# Reading the interface of a ParE minibinder

The starting design is a 77-residue minibinder that lays its second and third helices against the plasmid stabilization protein ParE from Pseudomonadota.

Target sequence: MTLPYILTRSAAADLRNIVRYSIQTWGEAQCRAYVAQIESAATEVALSKGVFRTRDDLYPGLRVKWVGQHFIFCLPQVGQPALILAILHERMEMVDRLKSRLK

Starting binder: NPLTKEGKKFKKKLDKAVAKYEKKMKKAKSGVAKLKVLIDGMDEVLALADKVPATQETIVLFTQAILALLNIWIALQ

In silico complex, binder last:
Amino acid sequence: MTLPYILTRSAAADLRNIVRYSIQTWGEAQCRAYVAQIESAATEVALSKGVFRTRDDLYPGLRVKWVGQHFIFCLPQVGQPALILAILHERMEMVDRLKSRLK
Amino acid sequence: NPLTKEGKKFKKKLDKAVAKYEKKMKKAKSGVAKLKVLIDGMDEVLALADKVPATQETIVLFTQAILALLNIWIALQ
């Protein structure tokens, strides 16, 4: 069985922070719905399905998918599940935050 | 493919953590309390991952543990 994507430690930390923020802000029902929305979007971009942008200017082959208030950053890999590098709030400084993760 | 010796050791720690937080989630009496347990579980898995090299093997194992916690939480409604 093959995962549709794998998460970097930083991307998992992003997801953990989103869950924490959503509990504090929206409560359980909306948090559950939002996390499911993010997971679905991550699966779609990892499998090259649905709508997303390619940002070759940031890194060759980088996929960027907008979901709710966040952007998912995904690198496809040959023969391996796509790598989720980051799940960043739309107001964050994306270029600087991505550079450290792409090294 | 079989895990390396290091991978087996890491997987055991991850499985133990997931089992611990599954039990805590089942005991939690509200949806908000279950979500706080999920957060604590993700934090422990992240802390375990900080103690091992970031290889393909450990990233896969780490991802499986994170998704296991999320799937347990989803199933408990």

Every structure and binding outcome here is computed, with no measured affinity behind it.

Binder helix 2 follows the target helix running from R9 to I23, offering hydrophobic side chains and a salt bridge from D43 to target R16. Helix 3 covers the target's N-terminal loop around L3 to L7, then reaches target C31, R32 and V35 through W73. Each mutant is built on and compared with the current lead, the best design so far.

## 1. M42W

If you try M42W in the binder, what outcome for predicted binding do you anticipate?

Result: An improvement. On helix 2, methionine rests against target L15 and R16. Tryptophan keeps both and also reaches target V19, so its broad ring may bury more hydrophobic surface. This mutant becomes the current lead.

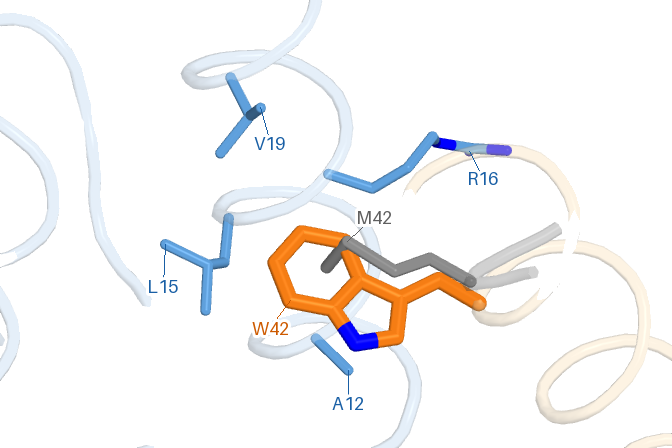
M42W beside target A12, L15, R16 and V19, with the old side chain gray, the new one orange and target residues blue. These views use one predicted model apiece and draw its polar contacts as dashes; the description keeps to bonds found in a majority of the models.

## 2. K36Y

Would you classify predicted binding with K36Y as increased, decreased or unchanged?

Result: Increased. The helix 2 lysine has no lasting contact with ParE, whereas tyrosine settles against target I23. An aromatic ring plausibly gives that branched hydrocarbon a better partner. The current lead now carries M42W and K36Y.

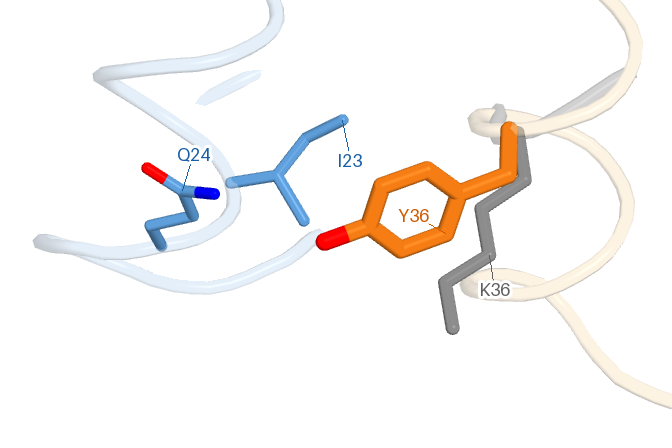
K36Y with target I23 and Q24.

## 3. I39H

Does I39H undermine what the current lead is predicted to do well?

Result: Yes, it undermines it. Isoleucine on helix 2 fits among target R16, V19 and R20. Histidine adds a hydrogen bond to R20 but loses V19, suggesting that a polar bond does not repay the hydrophobic packing given up here. The binder keeps I39.

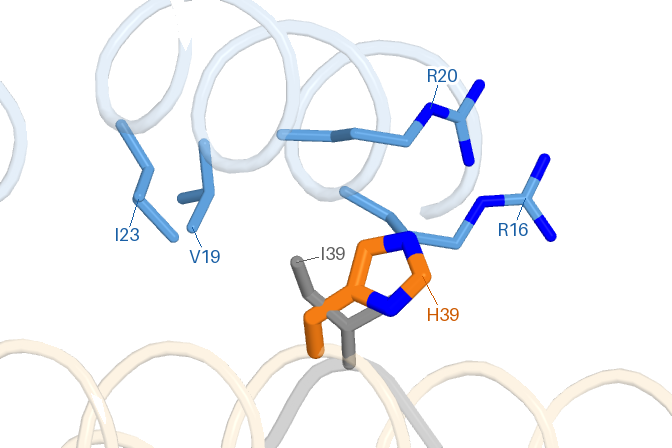
I39H with target R16, V19, R20 and I23.

## 4. D43W, F62Y and Q64Y

True or false: the mutant with D43W, F62Y and Q64Y is predicted to bind about as well as the current lead?

Result: False; its predicted binding is far worse. W43 lies against target R16 but cannot form aspartate's salt bridge. On helix 3, Y62 hydrogen-bonds to the backbone of target L7 and R9 while giving up phenylalanine's contact with A12. Y64 touches target L3, as glutamine does. The lost charge pair may matter, but none of these changes is tested alone. All are dropped.

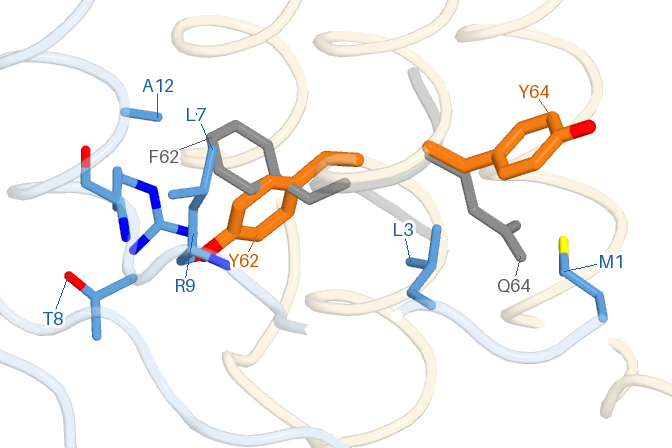
F62Y and Q64Y with target M1, L3, L7, T8, R9 and A12.

## 5. W42F, D50Y and F62V

Is predicted binding worse or better with W42F, D50Y and F62V?

Result: Far worse. F42 holds target R16 but misses L15 and V19. Y50 replaces a salt bridge to target R9 with simple packing, and V62 loses phenylalanine's hold on target L7, R9 and A12. Hydrophobic coverage and charge pairing shrink together, so the blame cannot be divided from this mutant alone. The current lead stands.

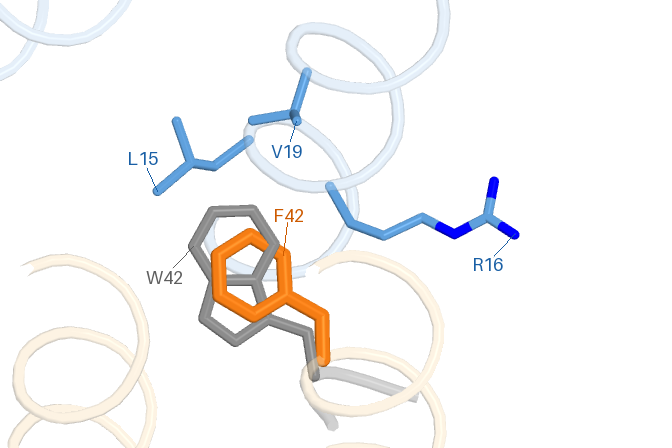
W42F with target L15, R16 and V19.

## 6. F62V

Which tag fits the predicted binding of F62V alone: better, worse or tie?

Result: Tie. Valine again falls short of target L7, R9 and A12, while binder V60 picks up target I6 and W42 hydrogen-bonds to the backbone of target A12. The ring appears dispensable, which points the previous decline toward W42F, D50Y or the combination. The current lead keeps F62.

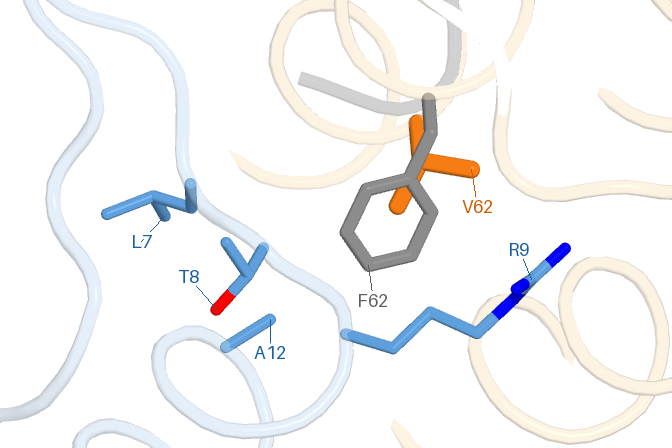
F62V with target L7, T8, R9 and A12.

## 7. L46F

What do you expect L46F to do to modelled binding?

Result: Essentially nothing. Leucine on helix 2 contacts target R9 and A13. Phenylalanine adds A12 and R16, but binder I66 loses target A12, so the ring may largely redistribute existing packing. L46 stays.

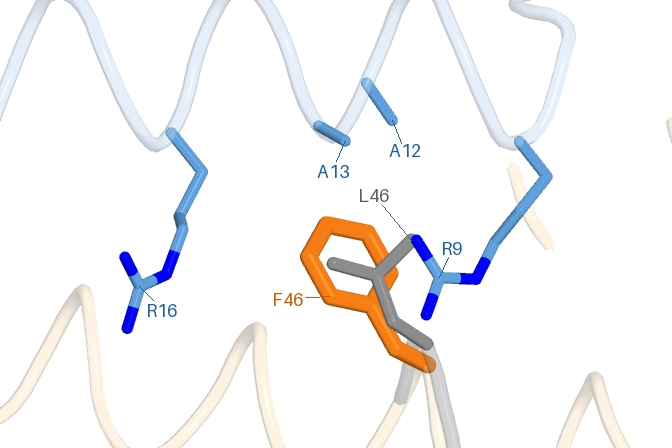
L46F with target R9, A12, A13 and R16.

## 8. L67F

Does L67F leave predicted binding increased, decreased or unchanged?

Result: Sharply decreased. Leucine on helix 3 meets target Y5, and phenylalanine meets both Y5 and L3. Nearby, however, binder Q64 loses target L3, and I66 loses target L7 and A12. The ring may disturb how the helix sits, though the same losses accompany the harmless F62V, so they cannot fully explain the drop. L67 stays.

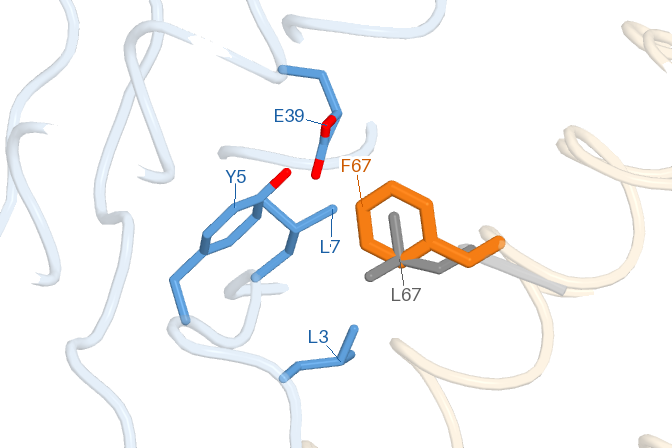
L67F with target L3, Y5, L7 and E39.

## 9. L46W

Does L46W undermine the current lead's predicted binding?

Result: Yes, severely. Tryptophan keeps target R9 and A13 and adds A12. Farther along helix 2, binder L35, Y36 and I39 lose target E28, I23 and V19, respectively, and binder K34 comes near the likewise positive target R32. Since phenylalanine is tolerated, the larger indole may exceed the available room and shift the helix. The change is dropped.

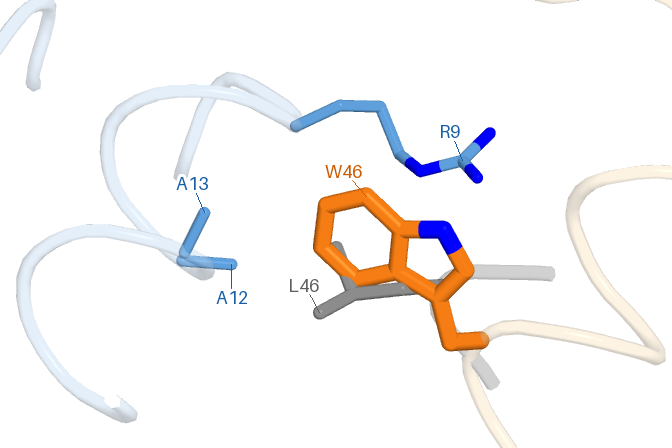
L46W with target R9, A12 and A13.

## 10. W42S, D50Q and L67W

True or false: W42S, D50Q and L67W together leave predicted binding about equal to the current lead's?

Result: False; it is far worse. The mutant cannot be placed reliably on ParE, so its contacts are unknown. Chemically, serine removes the ring covering target L15, R16 and V19, glutamine removes the charge paired with target R9, and tryptophan adds bulk where leucine meets target Y5. Any of these could contribute, and none is kept.

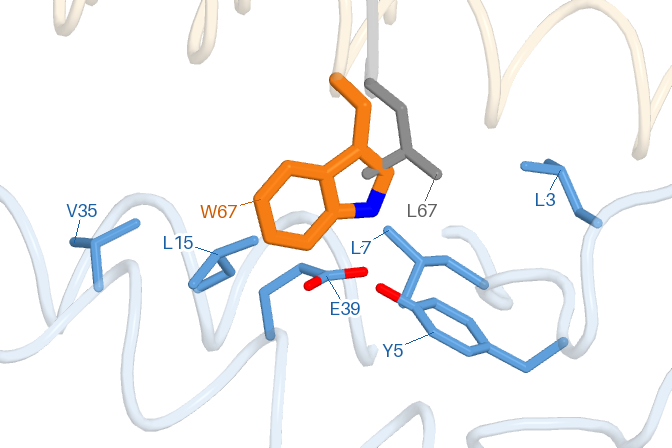
L67W with target L3, Y5, L7, L15, V35 and E39.

## 11. Q77E

Is modelled binding worse or better with Q77E in the binder?

Result: Neither; it is about unchanged. The binder's terminal glutamine leans on target R32 and hydrogen-bonds to it. Glutamate stays in contact but loses the bond and forms no salt bridge, despite its complementary charge. A mobile chain end may contribute little either way. Q77 stays.

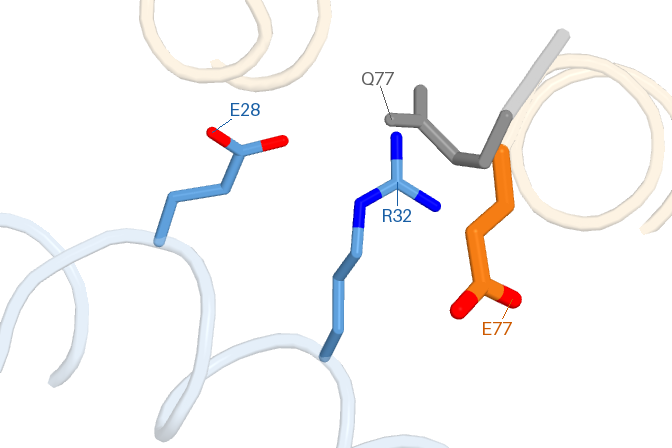
Q77E with target E28 and R32.

## 12. L35M

How would you tag L35M for predicted binding: better, worse or tie?

Result: Worse. On helix 2, methionine retains leucine's contacts with target I23 and E28 and adds C31. Elsewhere, binder I66 loses target L7, and a hydrogen bond to target R32 passes from binder Q77 to the W73 backbone. These shifts offer no clear explanation, though the more flexible methionine may cost more to hold in place. L35 stays.

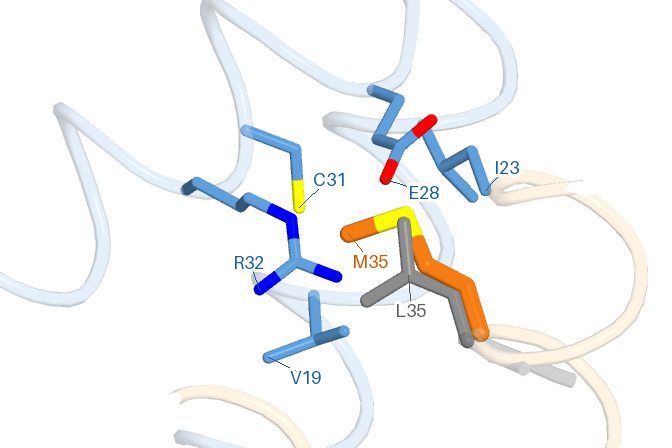
L35M with target V19, I23, E28, C31 and R32.

## 13. T63F

If you try T63F, what binding prediction do you anticipate?

Result: A large decline. Threonine on helix 3 nestles against target L3 and I6 and hydrogen-bonds to the L7 backbone. Phenylalanine touches more of that loop, including Y5, but has no hydroxyl to make the bond. The site probably suits a small polar anchor, although the lost bond and the added bulk cannot be separated. T63 stays.

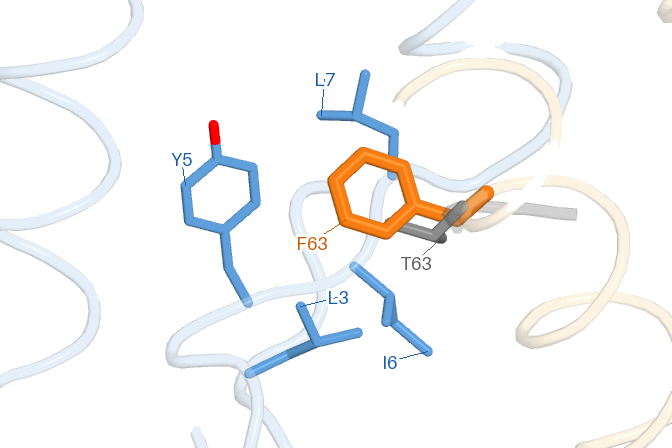
T63F with target L3, Y5, I6 and L7.

## 14. W42M, L70M and I74H

With W42M, L70M and I74H, is predicted binding increased, decreased or unchanged?

Result: Increased. Near the end of helix 3, I74 has no stable partner, whereas histidine rests against target E39 and hydrogen-bonds to it. M70, like leucine, only grazes target V35 and E39, and now also brushes L15. Returning to M42 gives up target V19, while binder D43 regains packing against target R16.

The new polar contact is a plausible contributor, but no mutant isolates it, and this result does not show that methionine beats tryptophan at position 42. All three changes enter the current lead, alongside Y36.

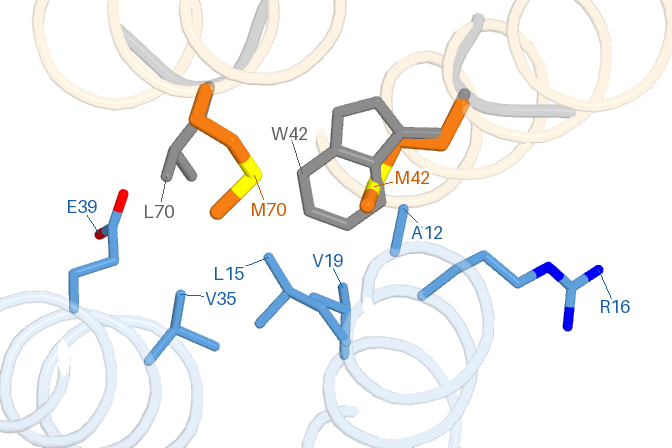
W42M and L70M with target A12, L15, R16, V19, V35 and E39.

## 15. G31N

Does G31N undermine the current lead's modelled binding?

Result: No, it keeps pace. Glycine on helix 2 scarcely reaches target E28, while asparagine lies against it. No hydrogen bond appears between them, and merely touching a charged side chain may be worth little. G31 stays.

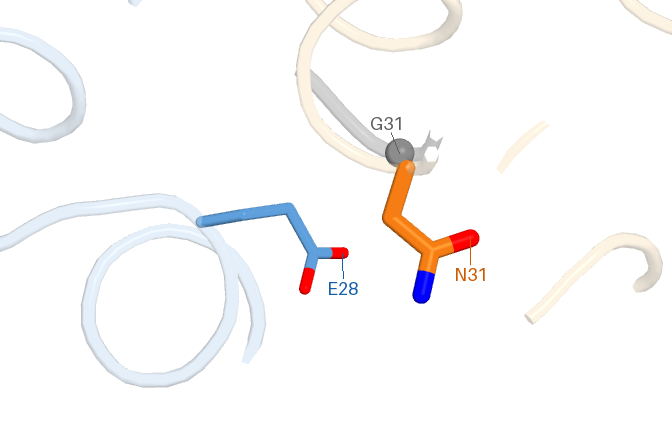
G31N with target E28.

## 16. L38S, L46A and F62M

True or false: the mutant with L38S, L46A and F62M roughly matches the current lead in predicted binding?

Result: False; it is predicted to bind worse. S38 loses leucine's faint contact with target V19. A46 gives up target A13 and only skims R9, while M62 keeps target R9 but loses A12. Thinner hydrophobic packing is a likely cause. The earlier tolerance of F62V makes the other changes more suspect, without settling the matter. None is kept.

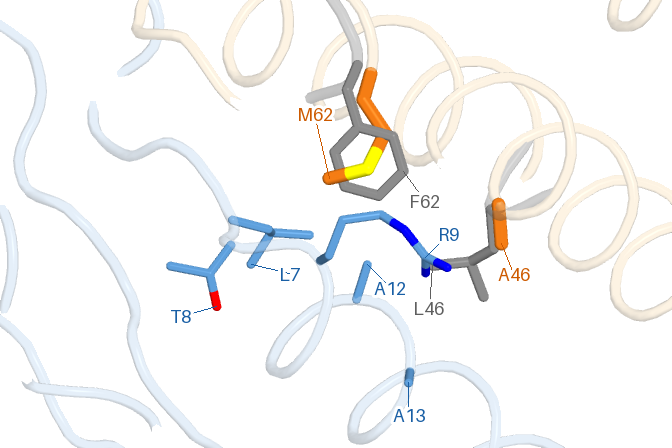
F62M and L46A with target L7, T8, R9, A12 and A13.

## 17. I66F

Is computed binding worse or better with I66F?

Result: Neither; it is about the same. Both side chains reach target L7 and A12 from helix 3. The ring seems to fit without adding a partner, while binder I39 and D43 lose packing against target R16 and M42 loses target L15. I66 stays.

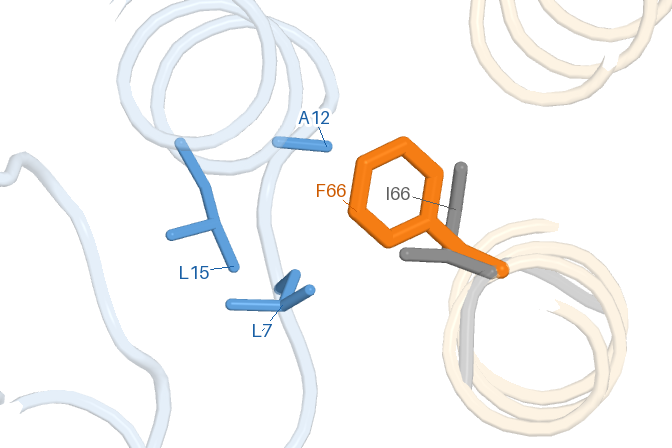
I66F with target L7, A12 and L15.

## The final design

The best design overall is mutant 14, which is predicted to bind far better than the start. It differs by K36Y, L70M and I74H, with position 42 back at methionine.

Final binder: NPLTKEGKKFKKKLDKAVAKYEKKMKKAKSGVAKLYVLIDGMDEVLALADKVPATQETIVLFTQAILALMNIWHALQ

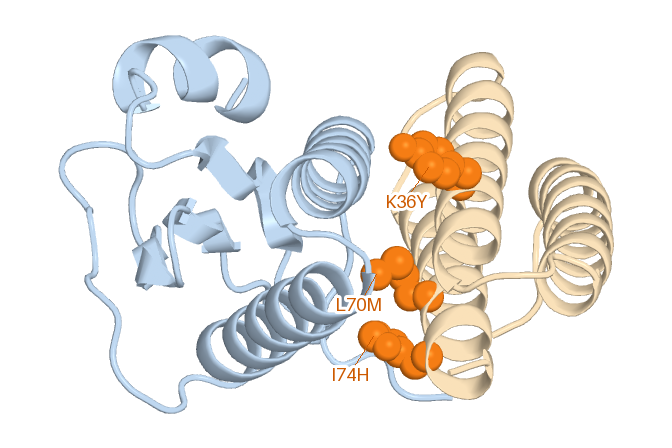
The whole final complex, with the target pale blue, the binder pale orange and the side chains that differ from the start as orange spheres.

## What ParE wants from a binder

Along binder helix 2, the predictions favor a hydrophobic face against the target helix: leucine over methionine at 35, tyrosine at 36 to meet target I23, and isoleucine over histidine at 39. Tryptophan wins the direct comparison at 42, though the best design uses methionine. Position 46 accepts leucine or phenylalanine. Binder D43 and D50 pair with target R16 and R9 and seem worth keeping, although they are only replaced alongside other changes.

On helix 3, the predictions favor threonine at 63 to bond with the backbone of target L7, and leucine at 67 against target Y5. Histidine at 74, facing target E39, is favored as part of a combination that includes M70. Binder positions 31, 62, 66 and 77 tolerate the single changes tried, with no clear gain.

Above all, the predictions argue against excess bulk: tryptophan at 46, or phenylalanine at 63 or 67. Each touches more of ParE locally, yet each is predicted to bind far worse.